The target was the Rieske domain of the cholesterol 7-desaturase nvd from Bombyx mori.

Target sequence: WFAVAETRELKVGSVLSIDALGQNLCVYRGEDGLARCVDAYCPHLGANLAVGGTVRGSCIECPFHKWRFNAAGTCVSLPGSDIAPKGVSIRTWCVVETDGAIWI

Starting minibinder sequence: QNRRLTANMPLENFFEDPEKIVEQLRELIKEIFKEDGELLYKELLEFAKKYKEKDIGKVKEKKVDKKYTLSIKSGPDYVAITITRNN

All structures and outcomes here were computed, and none was tested by experiment.

Step 1 substituted P to A at position 10, in the binder's first strand, where the proline rested against target A72. The variant was predicted to bind better and became the best design so far. A10 kept the contact with A72. Alanine is smaller than proline and frees the backbone from the ring, so it may have let the strand settle more comfortably beside this target loop.

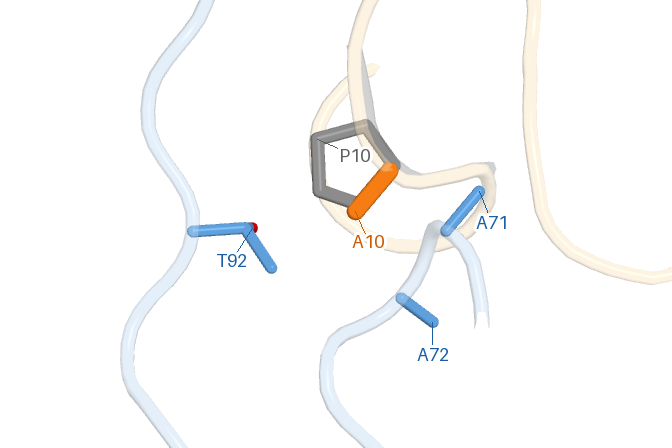
P to A at position 10 near target A71, A72 and T92, with the old side chain gray, the new one orange and target residues blue. The close-ups each come from a single predicted structure, whose polar contacts are dashed; some don't hold up in repeat predictions, and the text doesn't count them.

Step 2 made two substitutions in the same strand, L to E at position 5 and M to S at position 9. L5 had lain against target V96 and T98, and M9 against target C94. Computed binding dropped sharply, and both were discarded. The complex could not be modelled reliably, so the new contacts were unknown. Trading two hydrophobic side chains for polar ones probably removed favorable burial, though the blame could not be divided between them.

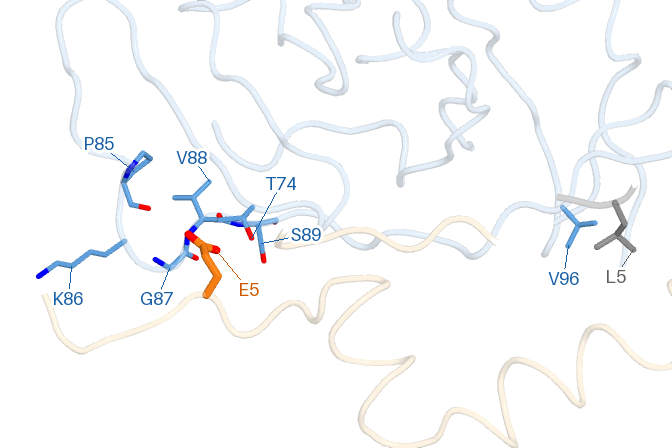
L to E at position 5, with the variant overlaid on the earlier pose, near target T74, P85 to S89 and V96.

Step 3 combined Q to N at position 24, in the second helix, with K to R at position 73, in the third strand. The backbone of Q24 had hydrogen-bonded to target W1, while K73 only grazed target L34. This pair was predicted to bind better, and both substitutions were carried forward. N24 made the same backbone bond and R73 remained just as marginal, so the contacts neither explained the gain nor showed which substitution supplied it.

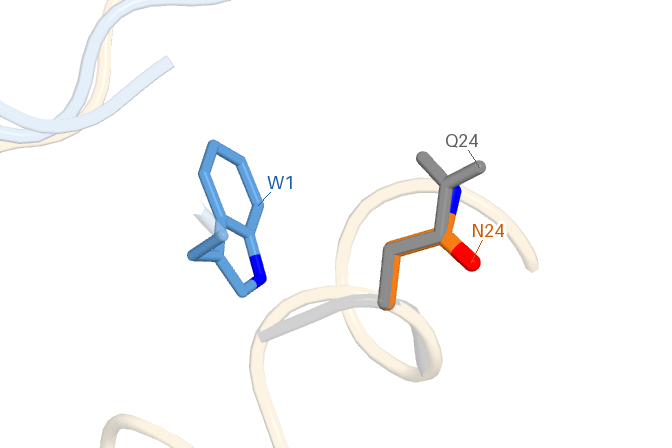
Q to N at position 24, beside target W1.

Step 4 changed K to E at position 63, a residue of the second strand with no lasting contact with the target. Computed binding stayed about level, and K63 was retained. E63 also stayed clear of the target, which was probably why reversing the charge mattered so little.

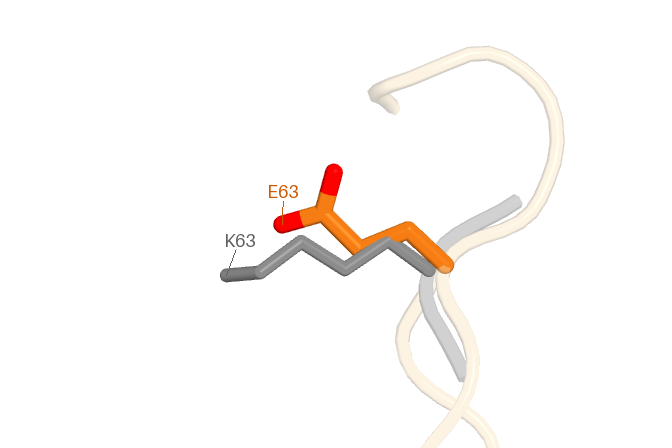
K to E at position 63, with no target residue close enough to draw.

Step 5 paired N to P at position 8 with L to I at position 25. N8, in the first strand, had hydrogen-bonded to the backbone of target A35 and paired backbone to backbone with target V95. L25, in the second helix, had touched target W1. The result was predicted to bind much worse and was dropped. I25 still met W1, but P8 lost its hydrogen bonds and instead touched target L34, while binder M9 came away from target C94. Proline has no backbone NH to donate, making disrupted strand pairing the likely cause, although neither substitution was tried alone.

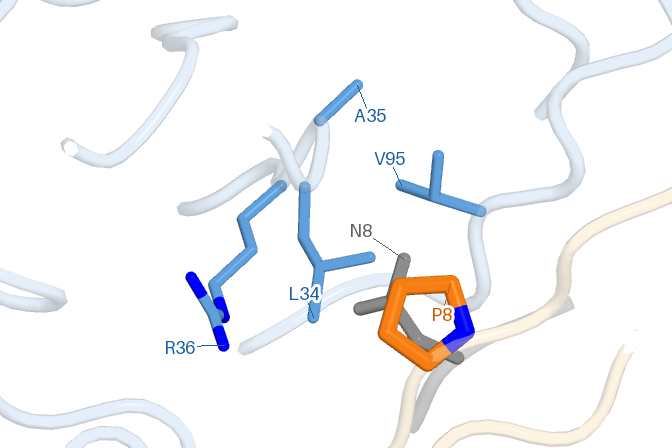
N to P at position 8, near target L34, A35, R36 and V95.

Step 6 substituted A to P at position 10, where the alanine touched target A72, restoring the starting residue. Computed binding went down steeply, so A10 stayed. P10 reached target T92 as well as A72, but the added contact brought no benefit. As in step 1, the ring appeared too bulky or too rigid for this spot.

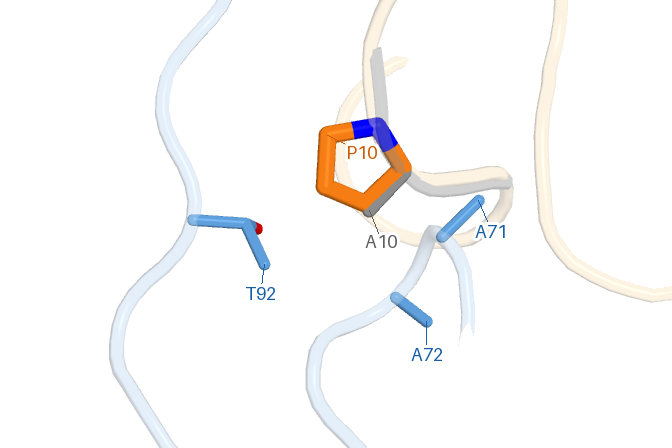
A to P at position 10, near target A71, A72 and T92.

Step 7 changed I to V at position 32, where the second helix met target T98 and D99. The variant was predicted to bind about as well as the best design so far and was not adopted. V32 touched the same target residues, suggesting that isoleucine's extra carbon contributed little.

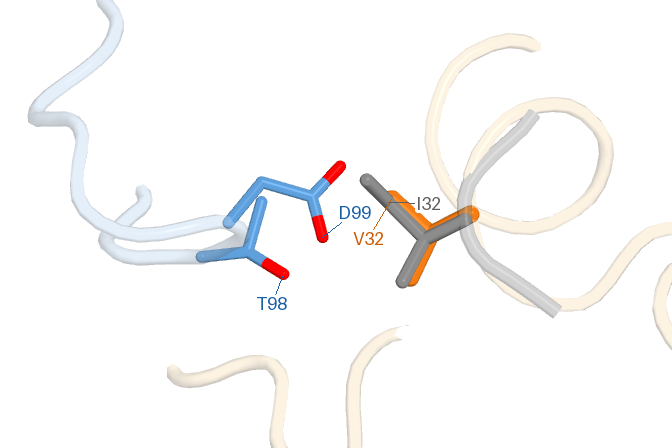
I to V at position 32, beside target T98 and D99.

Step 8 substituted N to T at position 8, the binder residue that hydrogen-bonded to target A35 and V95. There was no appreciable change in computed binding, and N8 remained. T8 gave up the bond to A35 but preserved the backbone pairing with V95. The A35 bond therefore seemed dispensable when the strands stayed paired, and threonine is well suited to strands.

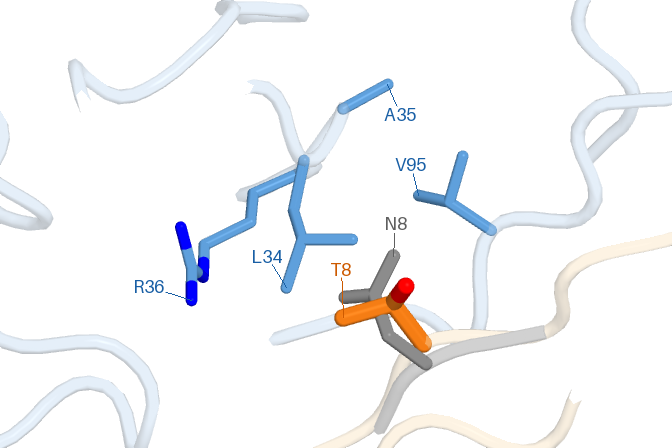
N to T at position 8, near target L34, A35, R36 and V95.

Step 9 changed D to L at position 77, in a binder loop. D77 had hydrogen-bonded to target N70 and nestled against N70 and A71. With leucine, the design was predicted to bind worse and was set aside. L77 touched N70 and A72 without the hydrogen bond, and binder A10 lost its own contact with A72. The leucine side chain could not replace a polar interaction, and it may also have crowded A10 away.

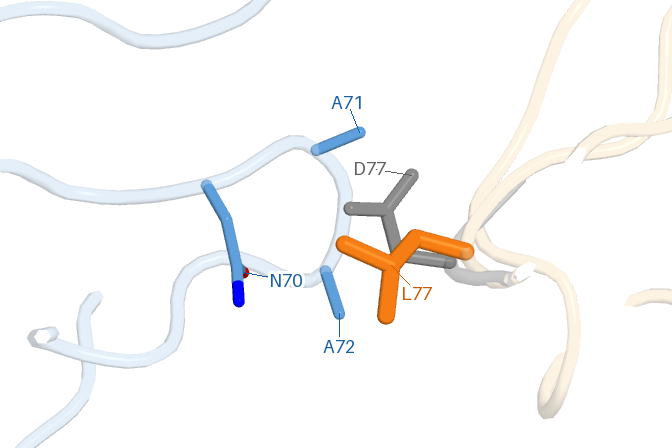
D to L at position 77, near target N70, A71 and A72.

Step 10 brought together N to T at position 8 and K to E at position 63. N8 had been bonded to target A35 and V95, whereas K63 had no stable partner on the target. Computed binding was essentially unchanged, and neither was kept. T8 again held the V95 pairing without the A35 bond, this time also touching target L34, and E63 stayed off the interface. Substitutions that had been neutral separately were neutral together.

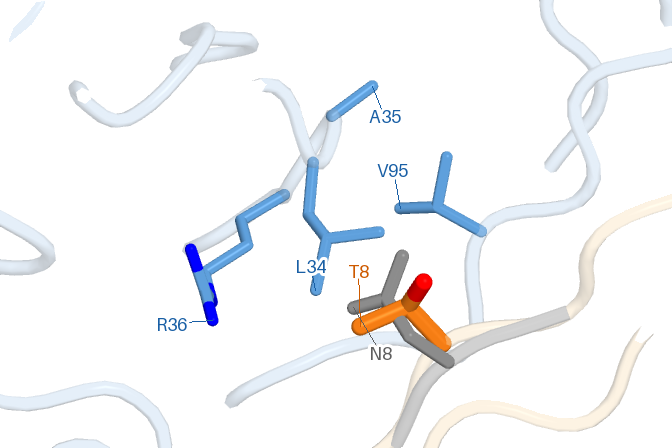
N to T at position 8 in the double variant, near target L34, A35, R36 and V95.

Step 11 substituted L to D at position 5, whose leucine covered target V96 and T98. The variant was predicted to bind far worse and was rejected. No dependable arrangement of the complex emerged. A change at position 5 was thus enough by itself to cause the kind of loss seen in step 2, probably because a carboxylate is costly to bury against valine and the methyl group of threonine.

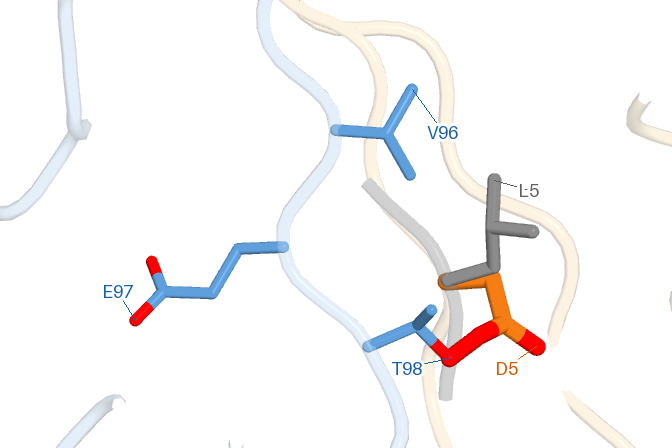
L to D at position 5, beside target V96, E97 and T98.

Step 12 changed A to V at position 10, next to target A72. Computed binding went down, and the alanine was kept. Like proline, V10 extended to target T92 while still touching A72. Both larger residues had now fared worse than alanine, which suggested that space was limited and that proline's rigidity was not the whole explanation.

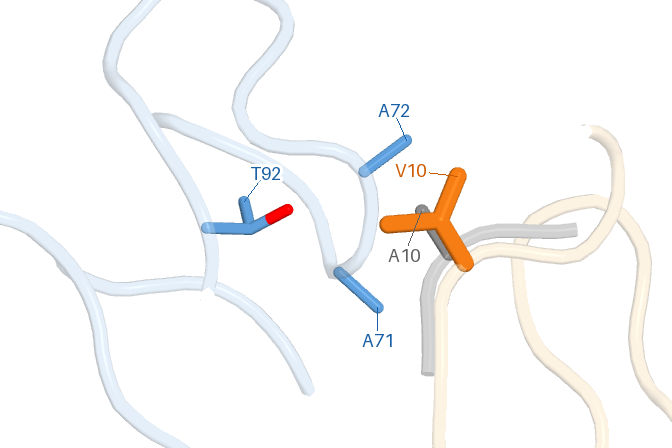
A to V at position 10, near target A71, A72 and T92.

Step 13 combined L to F at position 5 with Y to W at position 78. L5 had sat against target V96 and T98, and Y78, in the fourth strand, against target L34. Predicted binding held roughly steady, so the best design so far stood. F5 retained the contacts of leucine. W78 kept L34 and added target A71, which binder D77 ceased to touch. Both sites appeared to accept a larger hydrophobic side chain, though opposing effects could have cancelled.

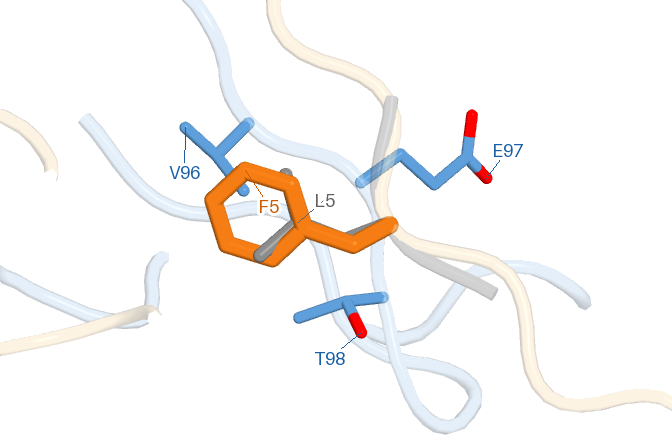
L to F at position 5, beside target V96, E97 and T98.

Step 14 made the substitutions N to M at position 8 and D to M at position 77. N8 had hydrogen-bonded to target A35 and V95, and D77 to target N70. Computed binding fell heavily, and the pair was discarded. The binder's placement was too uncertain to read contacts from it. Losing the polar side chain at position 77 plausibly hurt, as in step 9, and the long methionine at position 8 may have fitted less well than asparagine or threonine, but their effects were not separated.

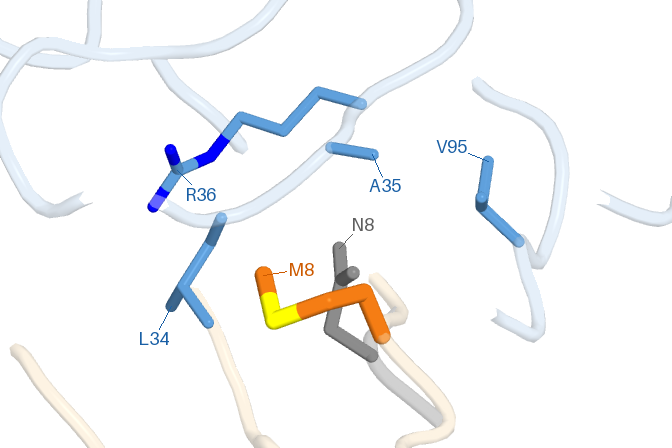
N to M at position 8, near target L34, A35, R36 and V95.

Step 15 changed R to H at position 4 and M to Y at position 9, both in the first strand. The backbone of R4 had hydrogen-bonded to target T98, and M9 had leaned on target C94. This design was predicted to bind much worse and went no further. H4 and Y9 preserved those interactions, so the contacts left the loss unexplained. A rigid ring may have fitted beside C94 less well than flexible methionine, but the histidine could also have been responsible.

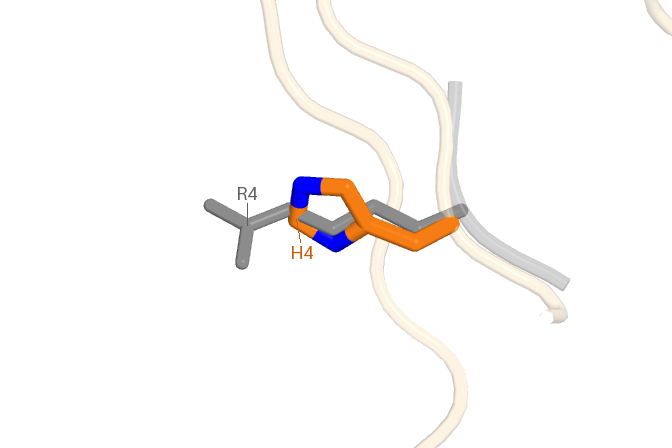
R to H at position 4, with no target residue near enough to show.

Step 16 paired I to V at position 32 with R to E at position 85. I32 had touched target T98 and D99, while R85, in the fourth strand, made no persistent target contact. Computed binding went up, and the variant became the best design so far. V32 now touched only T98, and E85 remained off the interface. Because V32 alone had been neutral in step 7, the gain probably came from E85 or from the combination. The contacts offered no mechanism, though the charge reversal might have affected the binder's own fold.

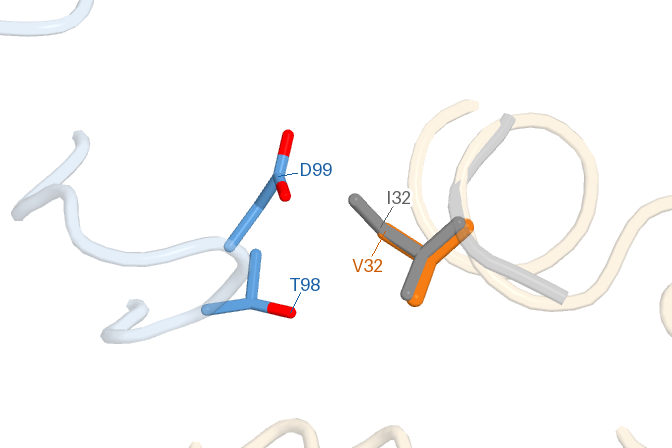
I to V at position 32 in the double variant, beside target T98 and D99.

Step 17 substituted N to V at position 24 and D to P at position 77. N24 had made a backbone hydrogen bond to target W1, and D77 had bonded to target N70 while touching N70 and A71. A large fall in computed binding followed, and neither was kept. V24 retained its bond and also pressed against W1. P77 touched N70, A71 and A72 but lacked the hydrogen bond. That loss echoed step 9, although proline could also have distorted the loop, and valine is a poor helix former.

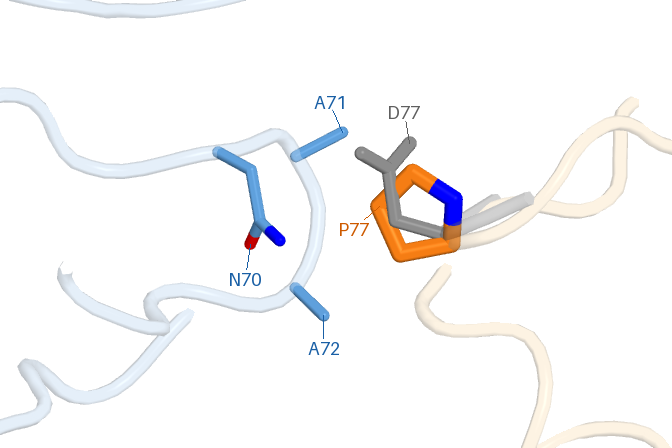
D to P at position 77, near target N70, A71 and A72.

The best design overall came from step 16. It carried A10, N24, V32, R73 and E85, had a confidently modelled interface, and was predicted to bind far better than the starting design.

Final sequence: QNRRLTANMALENFFEDPEKIVENLRELIKEVFKEDGELLYKELLEFAKKYKEKDIGKVKEKKVDKKYTLSIRSGPDYVAITITENN

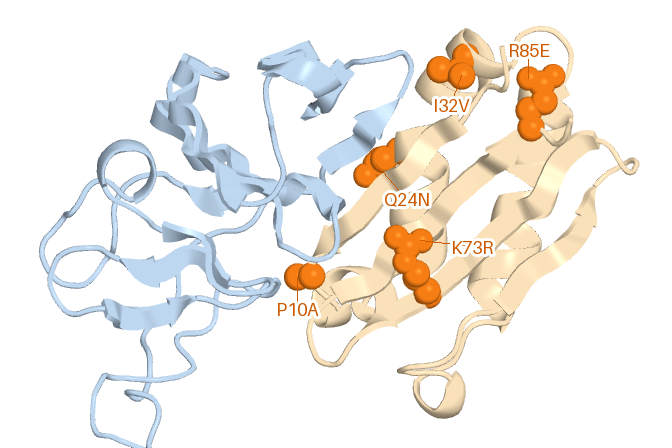
The whole final complex, with the target pale blue, the binder pale orange and the side chains that differ from the start as orange spheres.

Against this target, the predictions favored a binder strand running alongside the target strand from V95 to T98, with backbone hydrogen bonds from binder positions 4, 6 and 8 to target T98, E97 and V95. Position 5 needed a hydrophobic side chain over target V96 and T98, with leucine and apparently phenylalanine acceptable and acidic residues strongly disfavored. Position 8 accepted asparagine or threonine, while proline and methionine appeared only in much poorer double variants. Methionine remained the safest choice at position 9, against target C94, though its replacements were never isolated. At position 10, beside target A72, alanine was preferred to valine or proline.

Around that strand, the favored design placed binder L25 and L28 against target W1, with L28 also reaching V96 and W103, and the backbone of binder N24 bonded to W1. Valine or isoleucine served at position 32 against target T98, and an aromatic residue at position 78 covered target L34. Position 77 favored aspartate, hydrogen-bonded to target N70, and every variant with a nonpolar residue there was predicted to bind worse. Overall, the predictions favored preserving the strand pairing and the N70 bond, keeping charge off the V96 patch, and avoiding extra bulk at position 10.